# Mutating a helical minibinder against ribosomal protein uL10

The starting design is a 74-residue minibinder that lays two helices against large ribosomal subunit protein uL10 of Zymomonas mobilis subsp. mobilis. All structures and effects on binding described here come from computation, not experiment.

Target: MERAQKVELVAGLKSAFAEAGVIVVTRNLGLTVAQSTVLRSKMREAGASFKVAKNKLTRIAVEGTPQAPLSDLLTGPTAIATSADPVAAAKVAVEFAKTNKKLEIVGAVMGTTLLDIAGVQALAELPSLDELRGKIVGLISAPATKIAQTIQAPAGQLARVFGAYAAKDAA

Starting design: SGYLTEEEAERALEAYFAKAEEIGREYEEILERNPGMSSRERARAFLEMMAALKKNYADFERELARMQEEKRRQ

Backbone model:
């Protein structure tokens, strides 16, 4: 890989991590192409990104950032799931791993907090923003357009609570 | 009927998010008061926050059910 390509990859990782409410680290222990395609599709449906990157480049991308603890998880061939929603990437990964033992969840970073598998599983038990939206839509008699907009505004605040409280200096 | 008005649903959501924000602030205060916490200690504090957020969601679901029951009796 040429130096210019490495610079672009690191820049892309930095941009993704700046937007992420959670960064989940996984290992592929033997997923088929079909299984990997399903995983990537489920991540996309949940608004998450799923990328394979060399650990060295990922370490460079988090160096000097609040997510620097991520480096402790980068052993062996890893893949990284990120989502702006603080629980979405974790929910997809945990659910997929329940039915496919070839996906290993190594841990995650949320804000400055390094999570092991127990932390990732706990995070996955919370409702995603889409799950909250779906629950409420089923309970009202009016068109859901206004309530969907209402959910988006407070839900943005919740995502910041999970991911940004350790970095409140920016406020 | 058993349907909520949009206003009732918005109030319930706002209460849910306000409590979640309070729980998150409590976690942040723990980190601020204890800047030397190990990764293990931070993980424990995080799991305690998760348990509180899980309870908050259960409380929210119970409140929605209570409101629906009240609507059915009207």
């Amino acid at each position: 890989m040429e130096r210019a390509q490495k610079v672009e990859l690191v820049a892309g990782l930095k941009s993704a991590f700046a937007e992420a409410g959670v960064i989940v680290v996984t290992r592929n222990l033997g997923l088929t192409v079909a299984q990997s395609t399903v995983l990537r599709s489920k991540m996309r449906e949940a608004g998450a990104s799923f990328k394979v990157a060399k650990n060295k480049l990922t370490r460079i991308a988090v160096e000097g950032t609040p997510q620097a603890p991520l480096s402790d998880l980068l052993t062996g061939p890893t893949a990284i799931a990120t989502s702006a929603d603080p629980v979405a990437a974790a929910k997809v990964a945990v659910e997929f791993a329940k039915t496919n033992k070839k996906l290993e969840i190594v841990g995650a970073v949320m804000g400055t907090t390094l999570l092991d598998i127990a932390g990732v599983q706990a995070l996955a038990e919370l409702p995603s923003l889409d799950e909250l939206r779906g629950k409420i839509v089923g309970l009202i008699s009016a068109p859901a357009t206004k309530i969907a907009q209402t959910i988006q505004a407070p839900a943005g605040q919740l995502a910041r609570v999970f991911g940004a409280y350790a970095a409140k200096d920016a406020a | 009927s058993g349907y909520l008005t949009e206003e009732e649903a918005e109030r319930a959501l706002e209460a849910y998010f306000a409590k979640a924000e309070e729980i998150g602030r409590e976690y942040e205060e723990i980190l601020e008061r204890n800047p030397g916490m190990s990764s293990r200690e931070r993980a424990r504090a995080f799991l305690e926050m998760m348990a509180a957020l899980k309870k908050n969601y259960a409380d929210f679901e119970r409140e929605l059910a209570r409101m629906q029951e009240e609507k059915r009796r009207q």

Residues numbered above 100 always belong to the target. The binder's first helix sets L13 and F17 against nonpolar residues including L132, I136 and I151. Its second rests F46 on the strand residues M110, T113 and L115, puts M50 against A122, L123 and L126, and forms salt bridges to E125 and K135.

Each trial mutates the reference, the best design so far, and its mutations carry forward only if the variant replaces it.

## 1. F46V and A51K

F46 covers M110, T113 and L115, while A51 has no stable partner. Predicted affinity is essentially unchanged. Valine keeps only L115, lysine finds no partner and the binder shifts, suggesting that the aromatic ring is dispensable.

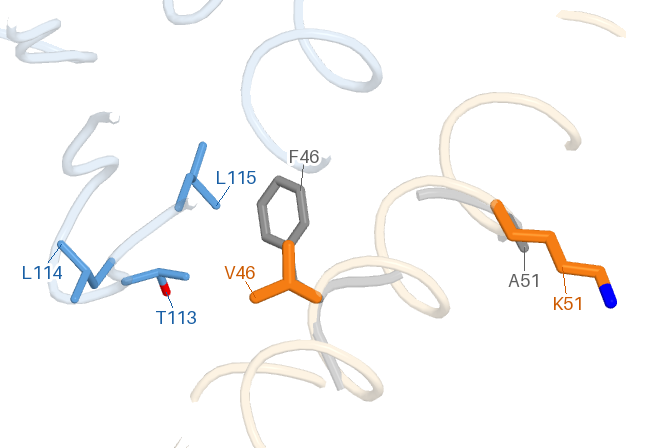
F46V and A51K near T113, L114 and L115, with the old binder overlaid on the new pose (old side chains gray, new orange, target blue). Each close-up shows one of several predicted models, with close polar atoms joined by dashes; the text follows the consensus of the predictions, so the two can differ.

## 2. E10S and A20Y

E10 hydrogen-bonds to T150, and A20 grazes L158 and V161. The variant scores level with the reference. Serine trades T150 for contact with K146, while tyrosine reaches F162 and hydrogen-bonds to Y165, so losses and gains may cancel.

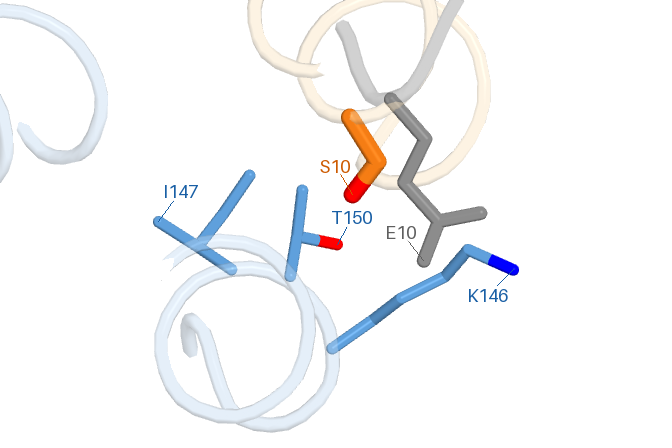
E10S beside K146, I147 and T150.

## 3. L13M and L47E

L13 rests on I136 and I151, and L47 skims A118, G119 and A122. Predicted affinity decreases. Methionine adds I147 and T150, whereas glutamate makes no lasting contact. A charge beside that small nonpolar patch may be the cost.

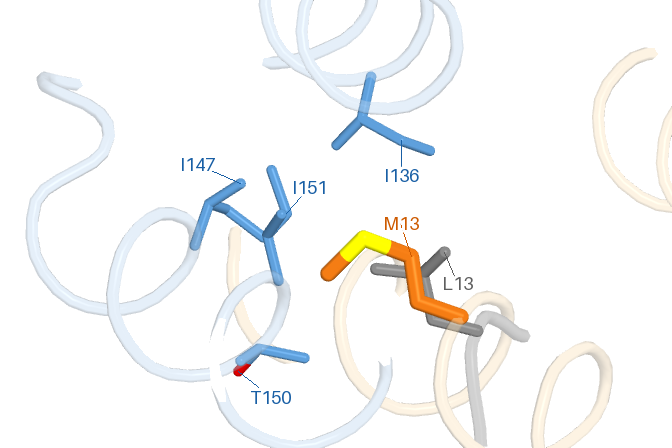
L13M among I136, I147, T150 and I151.

## 4. R11A and Y27W

R11 has no regular contact, while Y27 hydrogen-bonds to T113. The pair underperforms in silico. Tryptophan lies against Y165 instead, so losing the tyrosine's bond to the strand is a plausible cause.

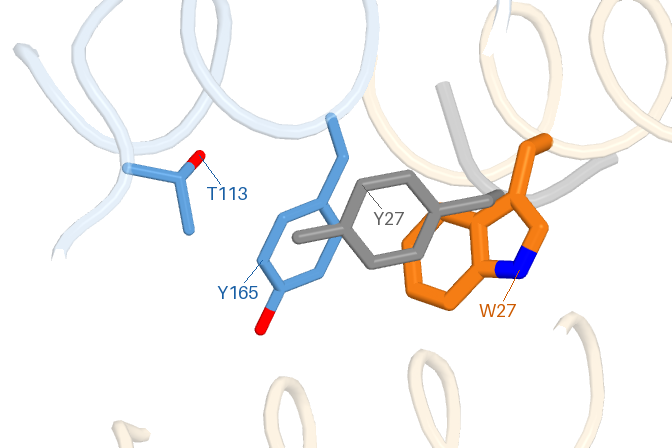
Y27W with T113 and Y165.

## 5. E21R, S39Q, A43Q and M50L

E21 touches V161, S39 is unengaged, A43 brushes L114, and M50 covers A122, L123 and L126. Predicted affinity increases, and this becomes the reference.

Q39 touches target P69 and hydrogen-bonds to the backbone of T112 and L114. Q43 lies on L115 and bonds to D116 and its backbone. L50 keeps the methionine's partners, and R21 makes only glancing contact. Glutamine amides both donate and accept hydrogen bonds, which suits exposed backbone and may explain the gain, although no mutation is isolated.

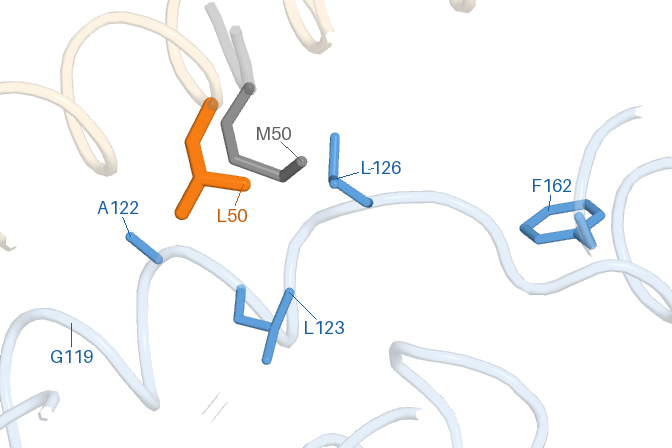
M50L facing A122, L123 and L126.

## 6. A20M and Q43Y

A20 grazes Y165, while Q43 engages L115 and D116. The variant scores far below the reference. No reliable bound arrangement emerges, so contacts cannot explain the drop. Position 20 accepts a large residue in trial 2, which points tentatively to Q43Y.

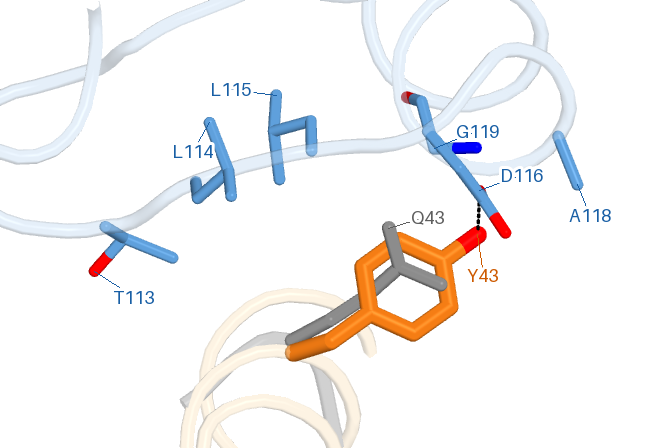
Q43Y near L114, L115 and D116, with the old binder overlaid on the new pose.

## 7. E14K and K19R

Neither E14 nor K19 consistently touches the target. Predicted affinity decreases slightly. K14 reaches T150 and R19 stays free, while binder Y16 and Y57 both lose L132, which may account for the small cost.

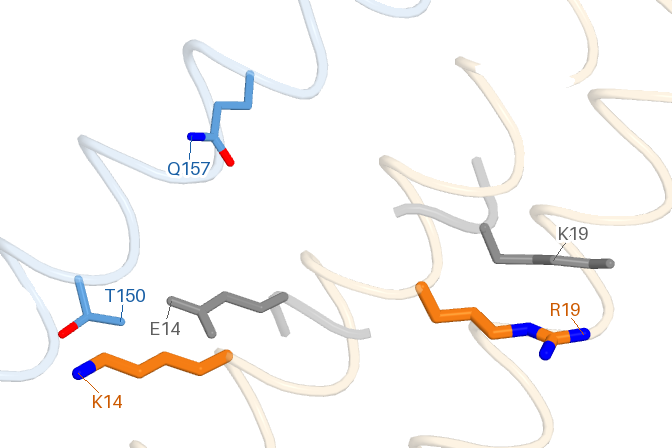
E14K and K19R with T150 and Q157.

## 8. Y3K and A20G

Y3, in the binder's opening loop, lies along I140, S141 and A142, and A20 grazes Y165. The variant is predicted to bind better and becomes the reference. Lysine retains I140 and S141 and hydrogen-bonds to the G138 backbone, while glycine only skims V161. The flexible amine reaching a backbone carbonyl could be the benefit, though the mutations are not separated.

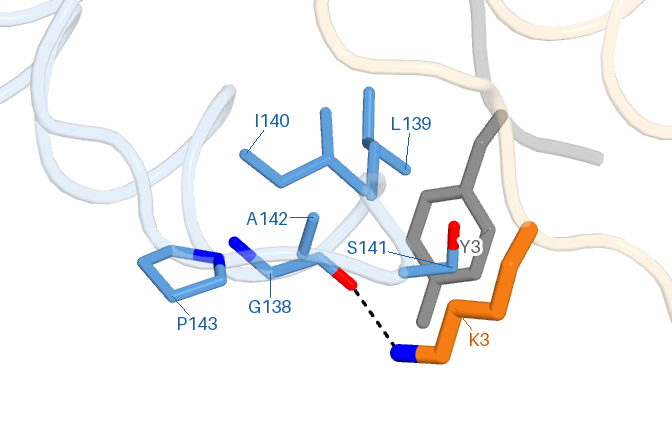
Y3K along target residues G138 to P143.

## 9. E6F and Q39T

E6 hydrogen-bonds to the backbone of T145, K146 and I147, and Q39 to that of T112 and L114. This design underperforms in silico. The binder shifts, with F6 touching K146, I147 and T150, and T39 touching L114. Both sets of bonds vanish, and packing apparently cannot replace them.

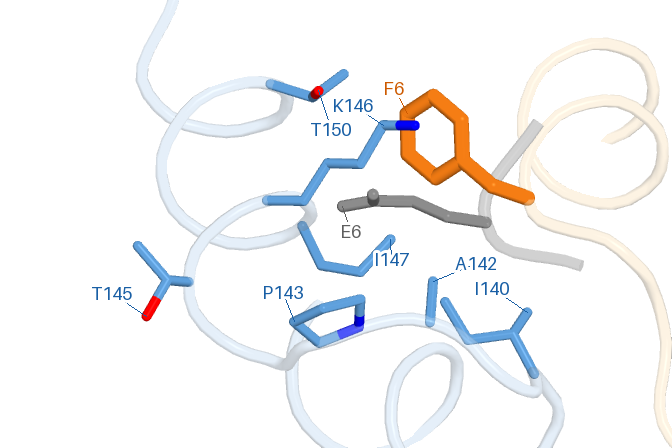
E6F beside T145, K146, I147 and T150.

## 10. T5V and L53A

T5 brushes I140 and S141, and L53 sits on L126. Predicted affinity decreases. Valine grazes L139 and alanine still meets L126, but binder K3 loses its partners. A disturbed loop or thinner nonpolar packing could be responsible.

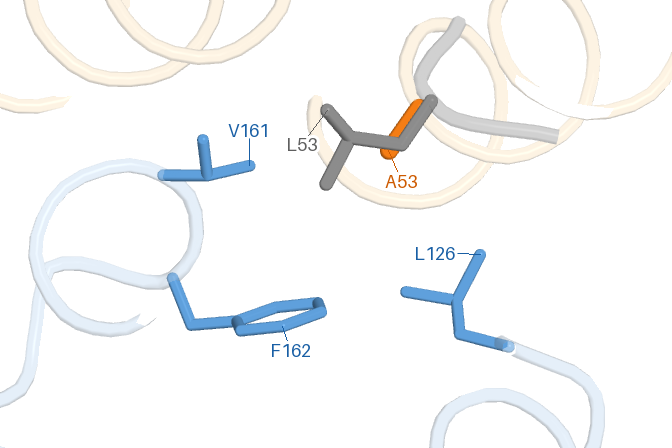
L53A with L126, V161 and F162.

## 11. A9V and Q43H

A9 lightly contacts I136, I140 and I147, while Q43 holds L115 and D116. The variant scores about the same as the reference. Valine settles against I136 and I140, and histidine reproduces the glutamine's contacts, probably because its ring nitrogens offer similar hydrogen bonding.

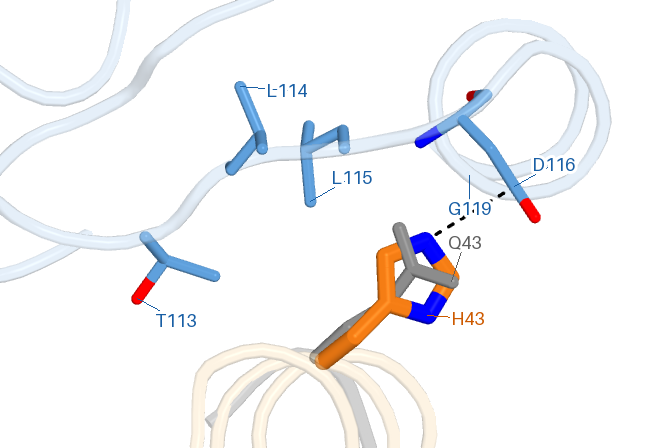
Q43H next to L115 and D116.

## 12. R21Q, G24M, Q43W and Y57L

R21 and G24 skim V161, Q43 bonds to D116, and Y57 rests on P127 and L132. Predicted affinity decreases sharply. The binder cannot be placed with confidence, leaving no contacts to interpret. As in trial 6, a bulky aromatic at position 43 is a suspect, but the other mutations may contribute.

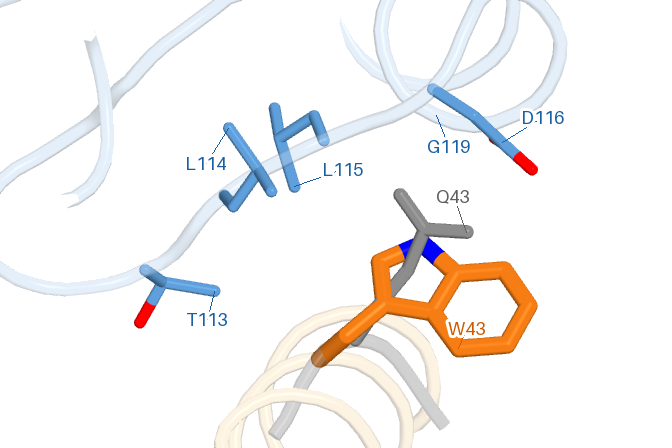
Q43W near L114, L115 and D116.

## 13. Y57I and L64M

Y57 contacts P127 and L132, and L64 contacts K135, I136 and L139. The variant is predicted to bind worse. Isoleucine exchanges L132 for P154 and methionine keeps only L139, suggesting a looser fit along the second helix.

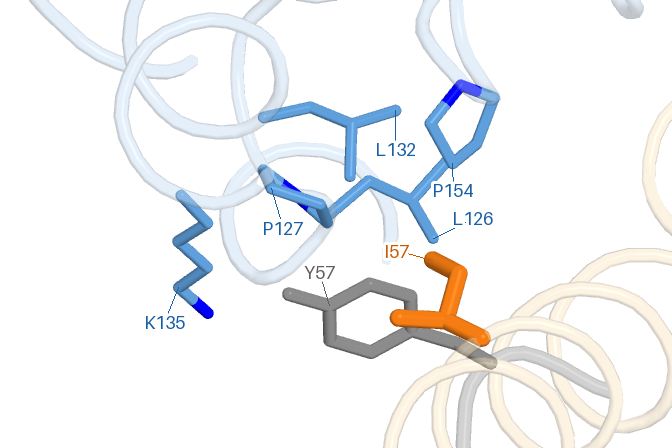
Y57I among P127, L132, K135 and P154.

## 14. M49I and K54Y

M49 touches F162, and K54 forms a salt bridge with E125. The design scores far below the reference. Isoleucine retains F162, while tyrosine lies against E125 and L126 without a charge to offer. The lost salt bridge is the likelier cause, though it is not tested alone.

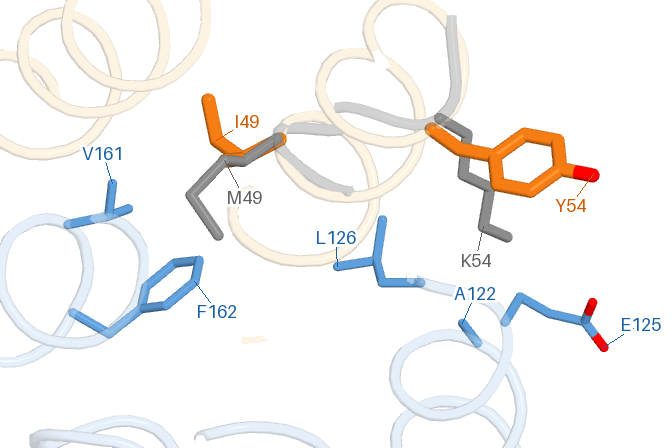
K54Y and M49I with E125, L126 and F162.

## 15. F46I and L50V

F46 covers M110, T113, L115 and F162, and L50 covers A122, L123 and L126. Predicted affinity holds steady. Isoleucine gives up F162 and valine gives up L123, so smaller nonpolar side chains appear sufficient here.

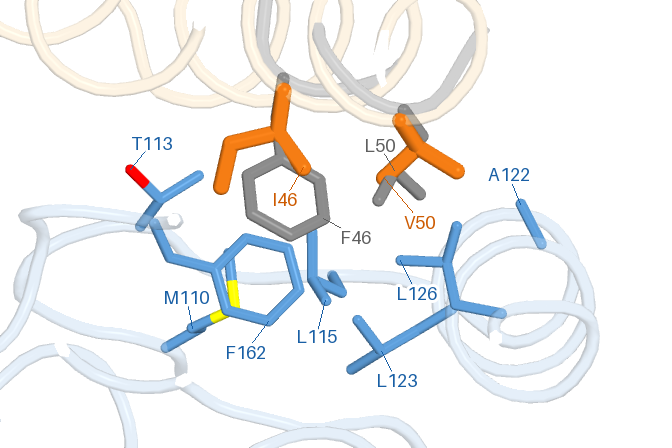
F46I and L50V facing M110, T113, L115, A122, L123 and L126.

## 16. F46V and F60M

F46 spans the strand patch and F162, while F60 only grazes L132, K135 and I136. The variant slightly outperforms the reference in silico and replaces it. Valine keeps M110, T113 and L115, and methionine settles on L132. Since trial 1 includes F46V and is neutral, the flexible methionine may supply the gain, although the backgrounds differ.

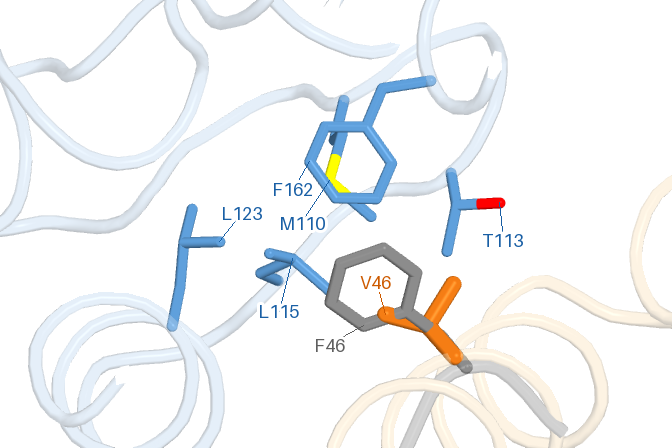
F46V against M110, T113 and L115.

## 17. E14R and G24S

E14 and G24 make marginal contact with T150 and V161, respectively. Predicted affinity increases, and both mutations enter the reference. Neither new residue has a persistent target partner, so the contacts do not explain the gain.

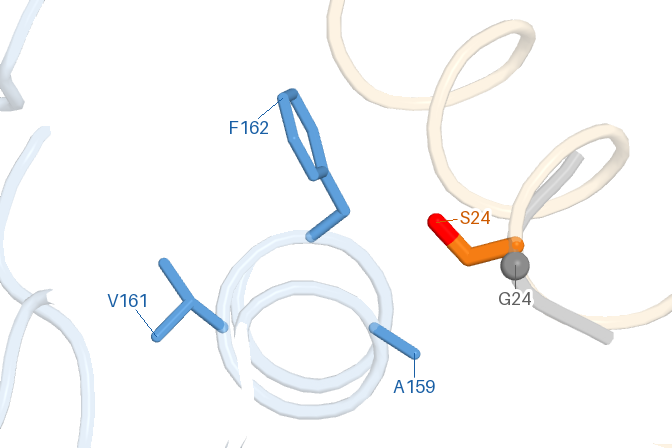
G24S with A159, V161 and F162.

## 18. E6L and E61D

E6 bonds to the backbone from T145 to I147, and E61 pairs with K135. The variant scores slightly below the reference. Leucine touches only K146, and the shorter aspartate keeps the salt bridge but not the packing. A new bridge from binder E28 to R160 may soften these losses.

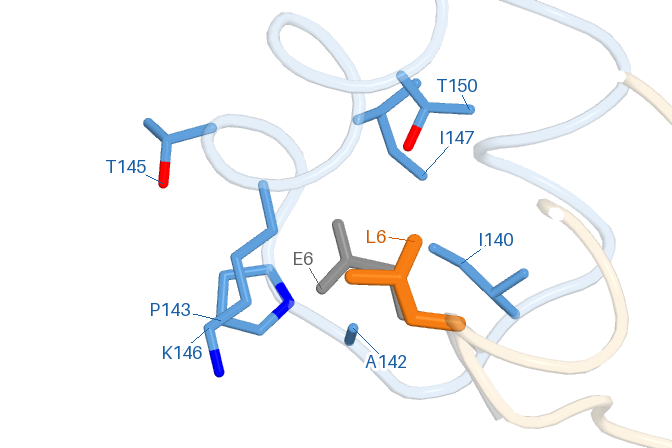
E6L beside T145, K146 and I147.

## 19. K3E, Q39P, Q43K and V46R

K3 bonds to G138, Q39 to T112 and L114, and Q43 to D116, while V46 rests on T113 and L115. The design is predicted to bind far worse. The binder shifts, E3 keeps only S141, and P39 disengages. K43 and R46 form salt bridges with D116 and D169, respectively, which apparently cannot offset the lost backbone bonds.

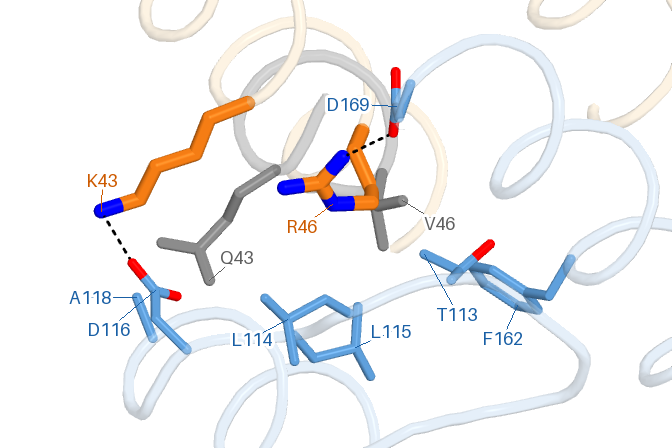
V46R and Q43K with L115, D116, F162 and D169, with the old binder overlaid on the new pose.

## The final design and what the target favors

The best design is that of trial 17, which scores far above the start and has a confidently predicted interface. It carries Y3K, E14R, A20G, E21R, G24S, S39Q, A43Q, F46V, M50L and F60M.

Final design: SGKLTEEEAERALRAYFAKGREISREYEEILERNPGMSQRERQRAVLEMLAALKKNYADMERELARMQEEKRRQ

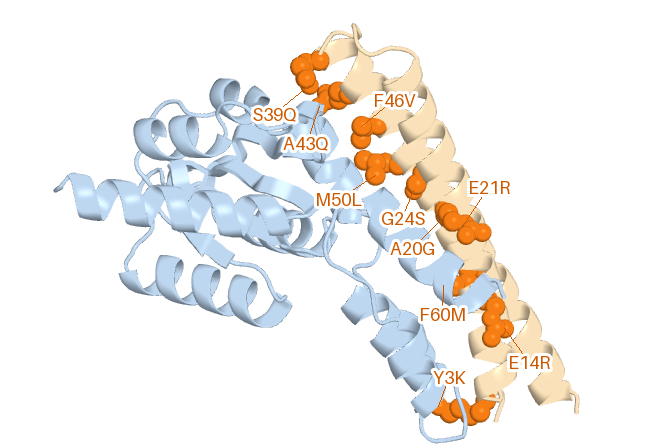
The final complex, with the target pale blue, the binder pale orange and side chains that differ from the start as orange spheres.

The predictions favor hydrogen bonds to the target's backbone at both ends of the interface. At one end, binder K3 reaches G138, L4 pairs backbone to backbone with L139 and S141, and the E6 carboxylate meets the helix beginning at T145. At the other, Q39 and Q43 engage the stretch from T112 to D116, supported by Y27 and R42. Histidine appears acceptable at position 43.

Between these ends, the predictions favor nonpolar packing from binder L13, Y16, F17, L53, Y57 and L64, with modest aliphatic residues sufficing at 46 and 50. They also favor a positive charge at 54 opposite E125, and the modelled interface keeps a negative one at 61 opposite K135.

Designs score lower when they put tyrosine or tryptophan at 43, introduce charge at 46 or 47, or remove the backbone bonds or the E125 salt bridge. These cautions are inferences from combined mutations, but together they favor keeping the polar anchors over adding bulk.